# Designing a minibinder for a DUF5615 family PIN-like protein

The target is a DUF5615 family PIN-like protein from Cytophagales.

Target sequence: MSKILIDNNLSVNLIILLEKDFPGSKHVYQLGLHTASDSEIWEFAQKGFDAILSKGKDFYYKAVGSIPPPKLIWITTGNCSNKEIITLLQSKTALIKKFLKTDQNILTL

Starting binder: NPPYGVTLEQLDELRALARRLLAAHRQGYSIDRGELIDYLIKEMGIPRDVAEEFADIIEALYPAEDEAARQ

Structure prediction before any mutation:
């Protein structure tokens, strides 16, 4: 089962949304990483997570040319409400699962 | 104020409540949205914006539970 690490810029409640399809997923808040640098979050994810879910482009350059794990799931739709993000992730669950099995490092949503 | 509007203990309580609400939904019992939000605010001390988002997530998960119940 694939584990997703949810970045600072996304709601802590998303762990509830992801629980069934991605059990073991965590928000950085749960790990005490909510004040950590992007580099520290990336390094932590390398040790236990298949992907990072984030709205910001901060992880893009770390993901480009990297050897997974982690992969990057990048939400690029600007000015999305939390409800729009919930709907997006739920509608894309199958796509995310497929992406995690590929050689691709970045999924743009 | 706690980061993200809730403590880690409150977040664990929300996760546990979510599991109970989804289980109850599979058995044909669903709480009214307004009643859920009021309960979260008044009884659990959850900020309104977090409570509304939690309700949104529960409602988004109900169709998947309906699919499971038909099996």
């Amino acid at each position: 089962m694939s584990k997703i690490l949810i970045d600072n810029n996304l709601s802590v409640n998303l762990i509830i949304l992801l629980e069934k399809d991605f059990p073991g997923s965590k928000h950085v808040y749960q790990l005490g990483l909510h004040t950590a640098s992007d580099s520290e979050i990336w390094e932590f994810a390398q040790k236990g997570f298949d992907a990072i879910l984030s709205k910001g482009k901060d992880f893009y350059y770390k993901a480009v040319g990297s050897i997974p794990p982690p992969k990057l799931i990048w939400i690029t739709t600007g000015n999305c409400s939390n409800k729009e993000i919930i709907t997006l992730l739920q509608s894309k669950t199958a796509l995310i699962k497929k992406f995690l099995k590929t050689d691709q490092n970045i999924l743009t949503l | 104020n706690p980061p993200y509007g809730v403590t880690l203990e409150q977040l664990d309580e929300l996760r546990a409540l979510a599991r109970r609400l989804l289980a109850a939904h599979r058995q044909g019992y669903s709480i009214d949205r307004g009643e859920l939000i009021d309960y979260l605010i008044k009884e659990m001390g959850i900020p309104r914006d977090v409570a509304e988002e939690f309700a949104d997530i529960i409602e988004a998960l109900y169709p998947a539970e309906d699919e499971a119940a038909r099996q």

All structures and outcomes here are computed predictions, untested by experiment.

## Contacts along helices 1 and 3

In the starting binder, our first baseline, L14 grazes target N13 and I16, and R19 forms a salt bridge with target E19. Binder E53 hydrogen-bonds to target S11, N13 and N82, while D56 rests against target K83. Are L14Y, R19Y, E53N and D56W together harmful or helpful to the complex?

Prediction: Very harmful. The mutant has no reliable bound position. Losing charged partners while adding bulky rings may be responsible, but no replacement can be singled out.

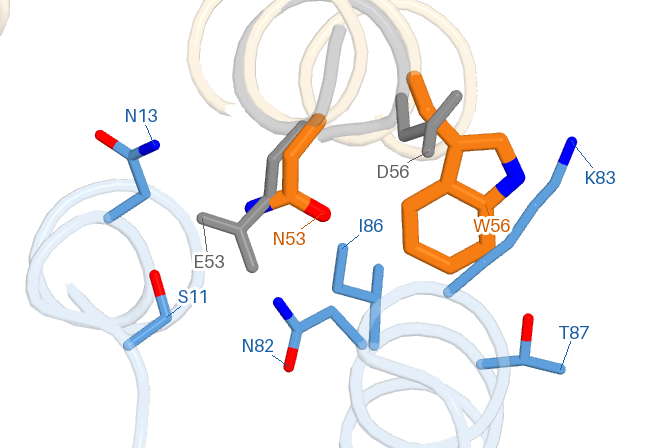
E53N and D56W overlaid on the baseline pose, with old side chains gray, new ones orange, and target residues including S11, N13, N82 and K83 blue. The close-ups each come from a single predicted structure, whose polar contacts are dashed; only those that persist from model to model count as bonds in the text.

Binder P63, in helix 3, has no lasting contact with the target. Does P63K give tighter, looser or the same binding?

Prediction: About the same, so the baseline stays. Lysine finds no steady partner either, and binder L61 loses contact with target L17.

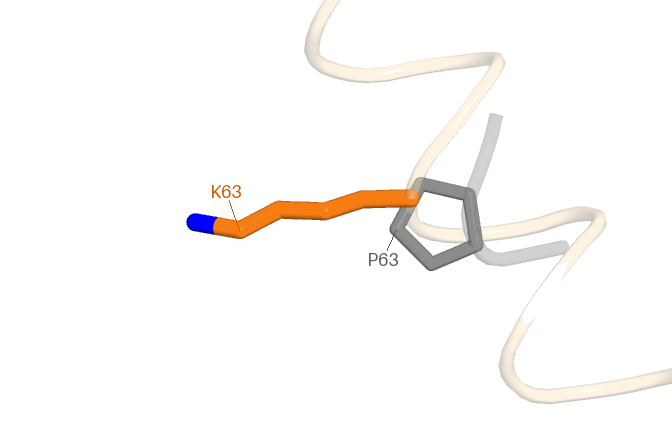
P63K, with no target residue near enough to draw.

## The N-terminal loop and the helical face

Binder P2 brushes target Y29, while Y4 hydrogen-bonds to target N8 and nestles among V12, H27, Y29 and H34. Binder R15 lies against target I15 and I16, and binder F54 also meets I16. Would ordering P2H, Y4L, R15L and F54Y together give a better binder?

Prediction: No, a far worse one, with no convincing fit. Leucine cannot reproduce the tyrosine's side-chain hydrogen bonding, one possible cause among several.

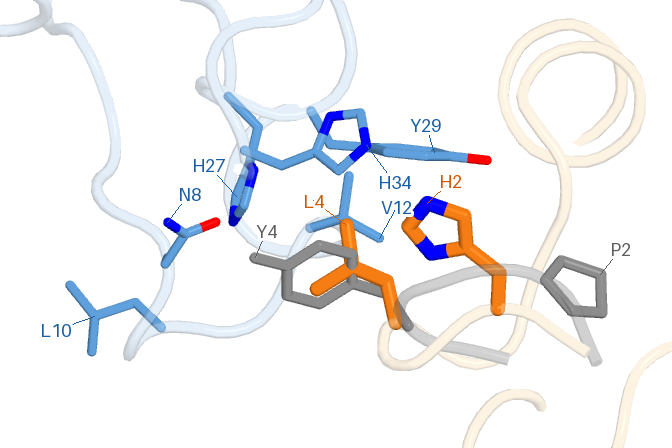
Y4L and P2H near target N8, V12, H27, Y29 and H34.

Binder Y4 bonds to target N8, and the backbones of V6 and A60 bond to target Y29 and Q90, respectively. Binder I57 sits among target N13, I16, L17 and I86. What is the expected effect of Y4H, V6T, I57Q and A60D?

Prediction: Expected to diminish binding greatly. The mutant's placement is uncertain. Polar glutamine may suit the largely hydrophobic patch poorly, though its effect is not isolated.

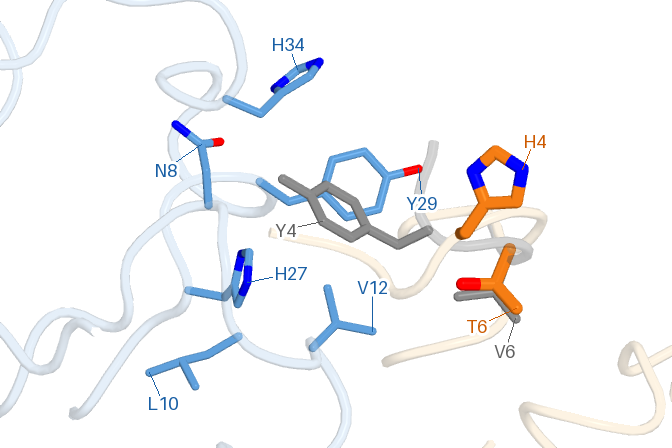
Y4H and V6T overlaid on the baseline pose near target N8, H27, Y29 and H34.

Binder L8 leans on target Y29 and Q30, L14 grazes target N13 and I16, and A60 bonds through its backbone to target Q90. Binder R48 has no steady target partner. Is combining L8K, L14A, R48K and A60V harmful or helpful?

Prediction: Very harmful. No dependable complex emerges, perhaps partly because helix 1 loses hydrophobic surface.

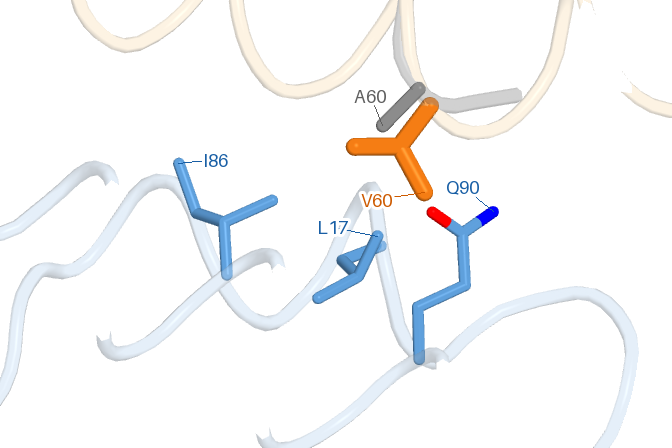
A60V overlaid on the baseline pose beside target L17, I86 and Q90.

Binder V6 bonds through its backbone to target Y29, and R15 lies against target I15 and I16. Binder N1 and P63 make no lasting contact. What is the verdict on N1P, V6N, R15M and P63K: tighter, looser or the same?

Prediction: Tighter, and this mutant becomes the baseline. N6 hydrogen-bonds to target N13, and M15 covers target I15, I16 and E19. Amid other contact shifts, binder E65 gains a salt bridge to target K20. Methionine plausibly suits the isoleucines better than charged arginine does, but the gain belongs to the whole set; P63K alone is neutral.

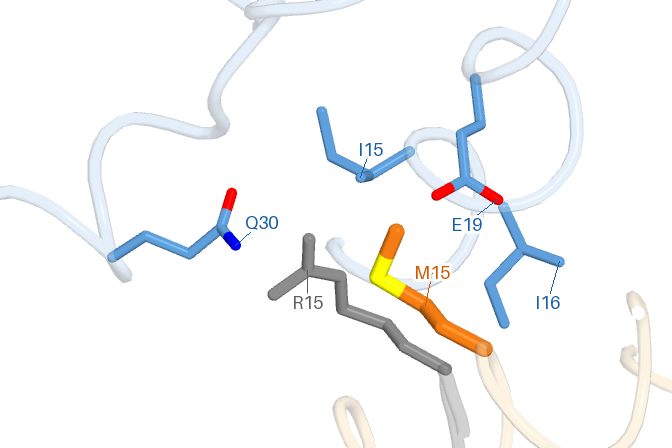
R15M beside target I15, I16, E19 and Q30.

## Around target N13 and I16

Binder R19 and E65 form salt bridges with target E19 and K20, respectively. Binder D56 meets target K83, and I57 sits among target N13, I16, L17 and I86. Would R19N, D56M, I57T and E65Q give a better binder?

Prediction: No, a much worse one, lacking a credible bound position. Removing the charge pairs and putting a smaller, polar residue at 57 could each contribute.

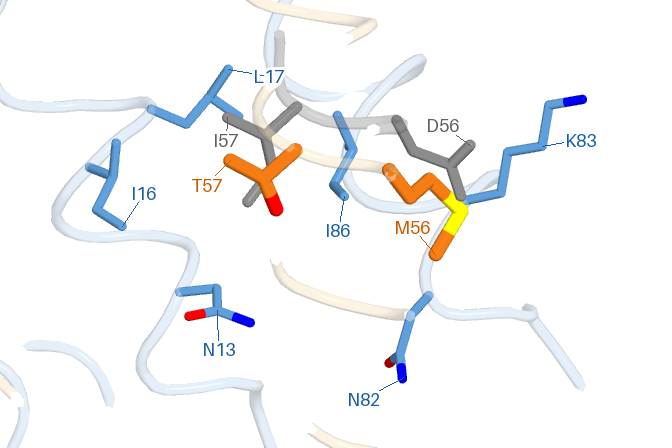
I57T and D56M near target I16, L17, K83 and I86.

Binder N6, in the loop, hydrogen-bonds to target N13. What effect is expected from N6S?

Prediction: Expected to diminish binding. Serine keeps no steady contact, probably because it is too short to replace the amide's bond.

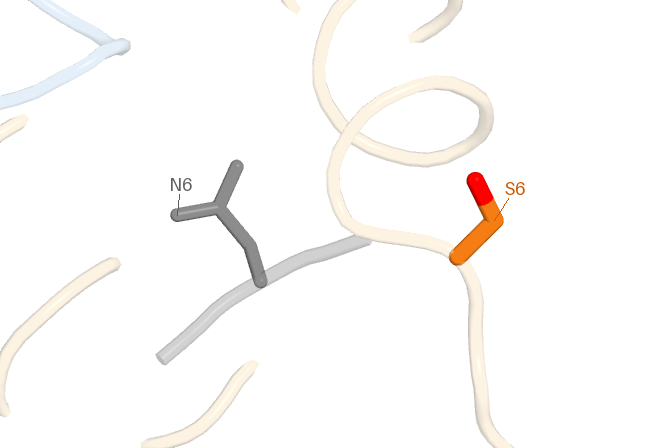
N6S, with the baseline overlaid on the new pose and no target residue near enough to draw.

Binder L14, in helix 1, only skims target N13 and I16. Is L14G harmful or helpful?

Prediction: Harmful. Glycine just grazes I16, and binder E53 loses its bond to target N13. Removing the side chain may loosen local packing and destabilize the helix.

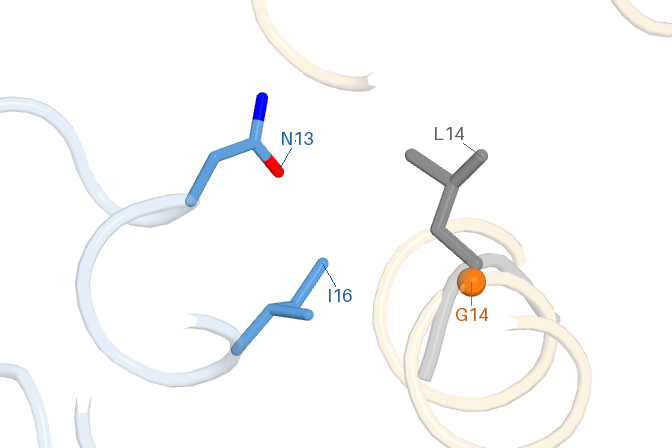
L14G beside target N13 and I16.

At the same lightly touching leucine, does L14M make binding tighter, looser or the same?

Prediction: Tighter, so L14M joins the baseline. Methionine still only skims target N13 and I16, so the contacts do not explain the gain.

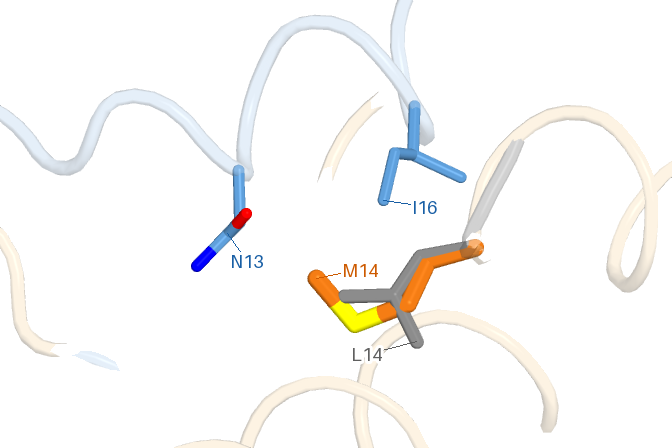
L14M beside target N13 and I16.

## Polar and charged contacts

Binder N6 bonds to target N13, and L8 leans on target Y29 and Q30. Binder E53 bonds to target S11 and N13, and E65 pairs with target K20. Would ordering N6K, L8Q, E53D and E65D improve the binder?

Prediction: No, it is far worse and cannot be placed reliably. Aspartate preserves charge but may lack the reach, and the other replacements may also cost contacts.

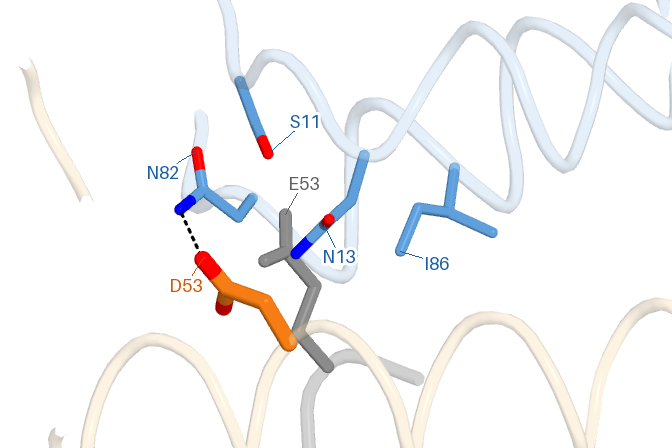
E53D near target S11, N13, N82 and I86.

Binder A68, late in helix 3, has no steady target partner. How is A68E expected to affect binding?

Prediction: Expected to have little effect, and the baseline stays. Glutamate forms a salt bridge with target K20 but also approaches target D21, so attraction and repulsion may cancel.

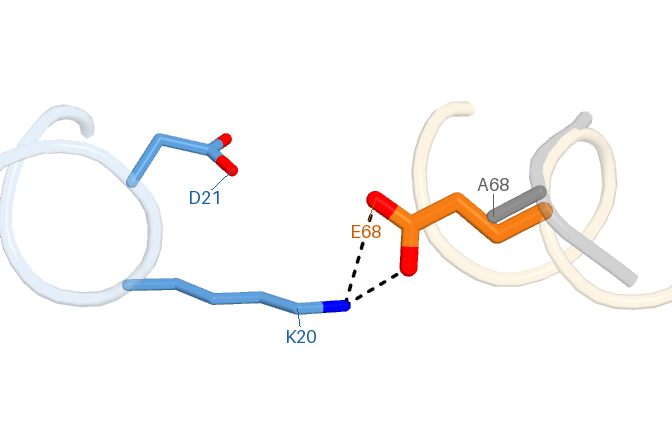
A68E beside target K20 and D21.

## The hydrophobic patch and its rim

Binder F54 rests on target I16, and I57 contacts target N13, I16, L17 and I86. Are F54L and I57H together harmful or helpful?

Prediction: Very harmful, leaving no trustworthy fit. Histidine's polar ring may mismatch this patch, or leucine may fail to fill the phenylalanine's space.

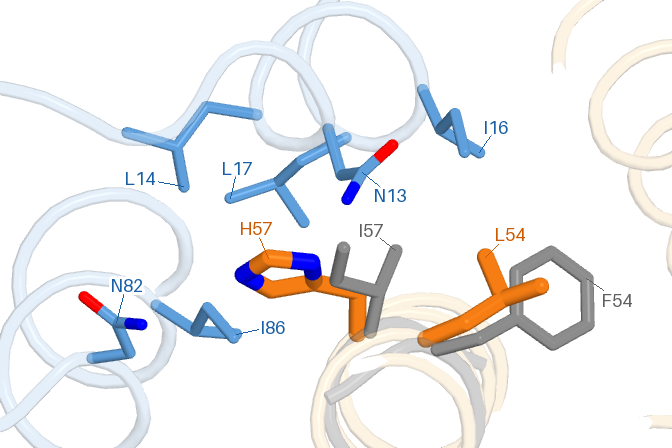
I57H and F54L overlaid on the baseline pose near target N13, I16, L17 and I86.

Binder L11, in helix 1, fits against target N13, I16 and Q30. Give a verdict on L11M: tighter, looser or the same?

Prediction: Much looser. Methionine keeps Q30 but trades N13 and I16 for target V12 and I15. Binder Y4 gains hydrogen bonds to target L10 and H27, yet these apparently cannot offset losing leucine's branched fit.

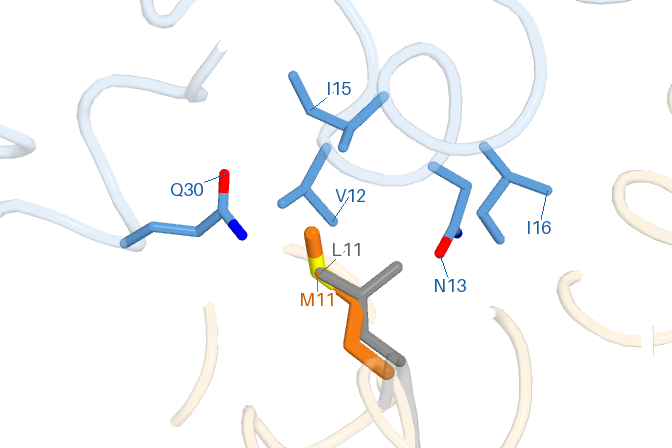
L11M among target V12, N13, I15, I16 and Q30.

Binder L8 and L11 share target Q30, E53 bonds to target S11 and N13, and F54 rests on target I16. Would L8P, L11R, E53T and F54Y give a better binder?

Prediction: No, a far worse one, with no well-defined complex. Proline may distort helix 1, and arginine may bring charge into a snug site.

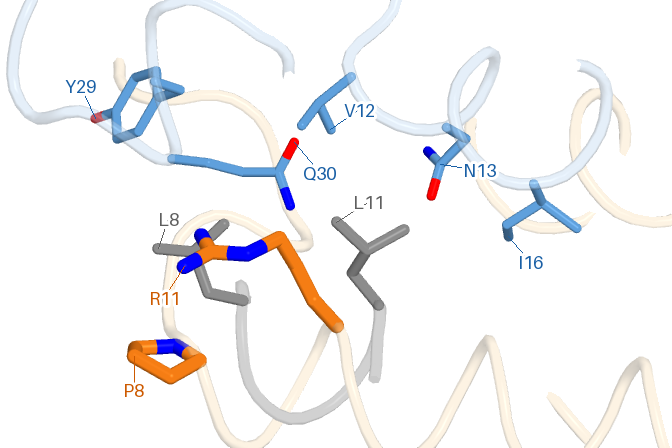
L11R and L8P near target N13, I16, Y29 and Q30.

Binder E53 bonds to target S11 and N13, while E67 brushes target Q90. What is the expected effect of E53S with E67M?

Prediction: Expected to diminish binding sharply. S53 merely grazes target N82 and I86, M67 has no steady partner, and binder A60 loses its packing against Q90. The missing glutamate hydrogen bonds seem the likeliest cause.

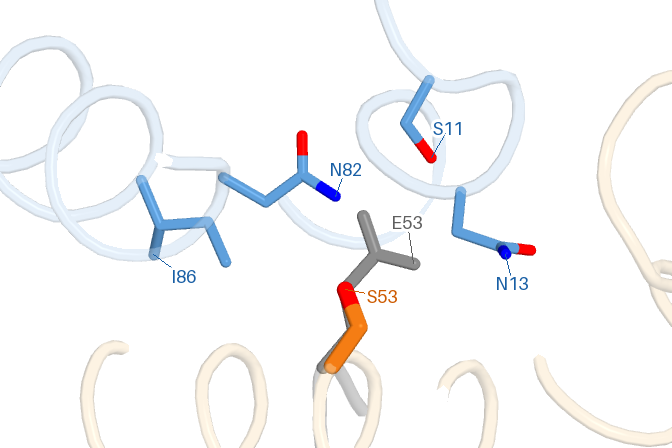
E53S near target S11, N13, N82 and I86.

## Helix 2 and the loops

Binder E35, in helix 2, and I46, in the following loop, make no lasting target contact. Is E35R with I46L harmful or helpful?

Prediction: Helpful, and both enter the baseline. Neither new residue engages the target steadily, but binder M14 now settles against target I16. The benefit may be indirect, through the binder's own packing.

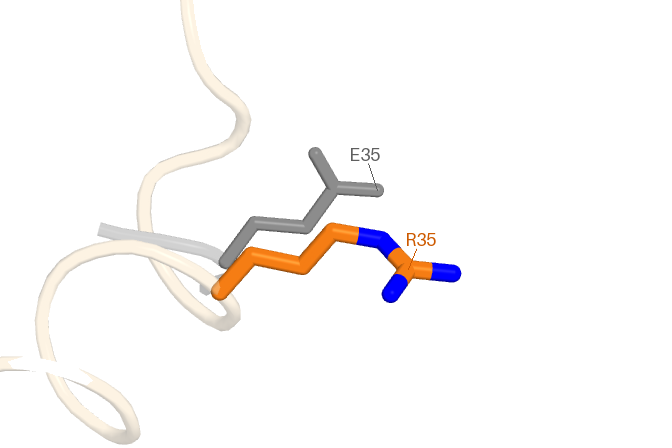
E35R, with no target residue near enough to draw.

Binder N6 bonds to target N13, while K42, in helix 2, has no steady target partner. Does N6P with K42R give tighter, looser or the same binding?

Prediction: Looser. Proline touches target V12 and N13 without the hydrogen bond, and binder Y4 loses its bond to target N8 and its packing against V12 and H27. R42 remains unengaged, so a reshaped loop is the likelier explanation.

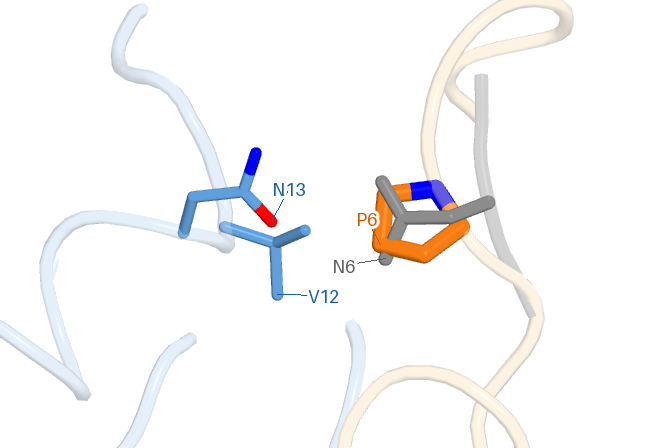
N6P beside target V12 and N13.

## The whole interface

The best design carries N1P, V6N, L14M, R15M, E35R, I46L and P63K. It is predicted to bind far better than the start, with a confidently modelled interface.

Final binder: PPPYGNTLEQLDEMMALARRLLAAHRQGYSIDRGRLIDYLIKEMGLPRDVAEEFADIIEALYKAEDEAARQ

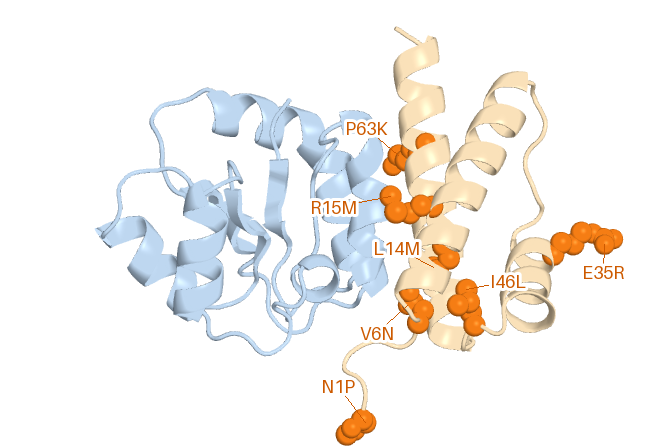
The final complex, with the target pale blue, the binder pale orange and side chains that differ from the start as orange spheres.

The predictions favor hydrophobic coverage of target I15, I16, L17 and I86, supplied by binder L11, M14, M15, F54, I57 and L61. Shape appears to matter: single replacements favor leucine over methionine at 11, but methionine over leucine at 14.

Around that patch, they favor polar side chains that can reach target N13, namely asparagine at 6 and, less directly tested, glutamate at 53. The best design also keeps aromatic Y4 bonded to target N8, L8 against target Y29 and Q30, and salt bridges from R19 and E65 to target E19 and K20, though none is tested alone.

The predictions disfavor serine at 6 and glycine at 14. Combined replacements also suggest avoiding proline at 6, the loss of tyrosine at 4, shorter side chains at 53 and polar ones at 57.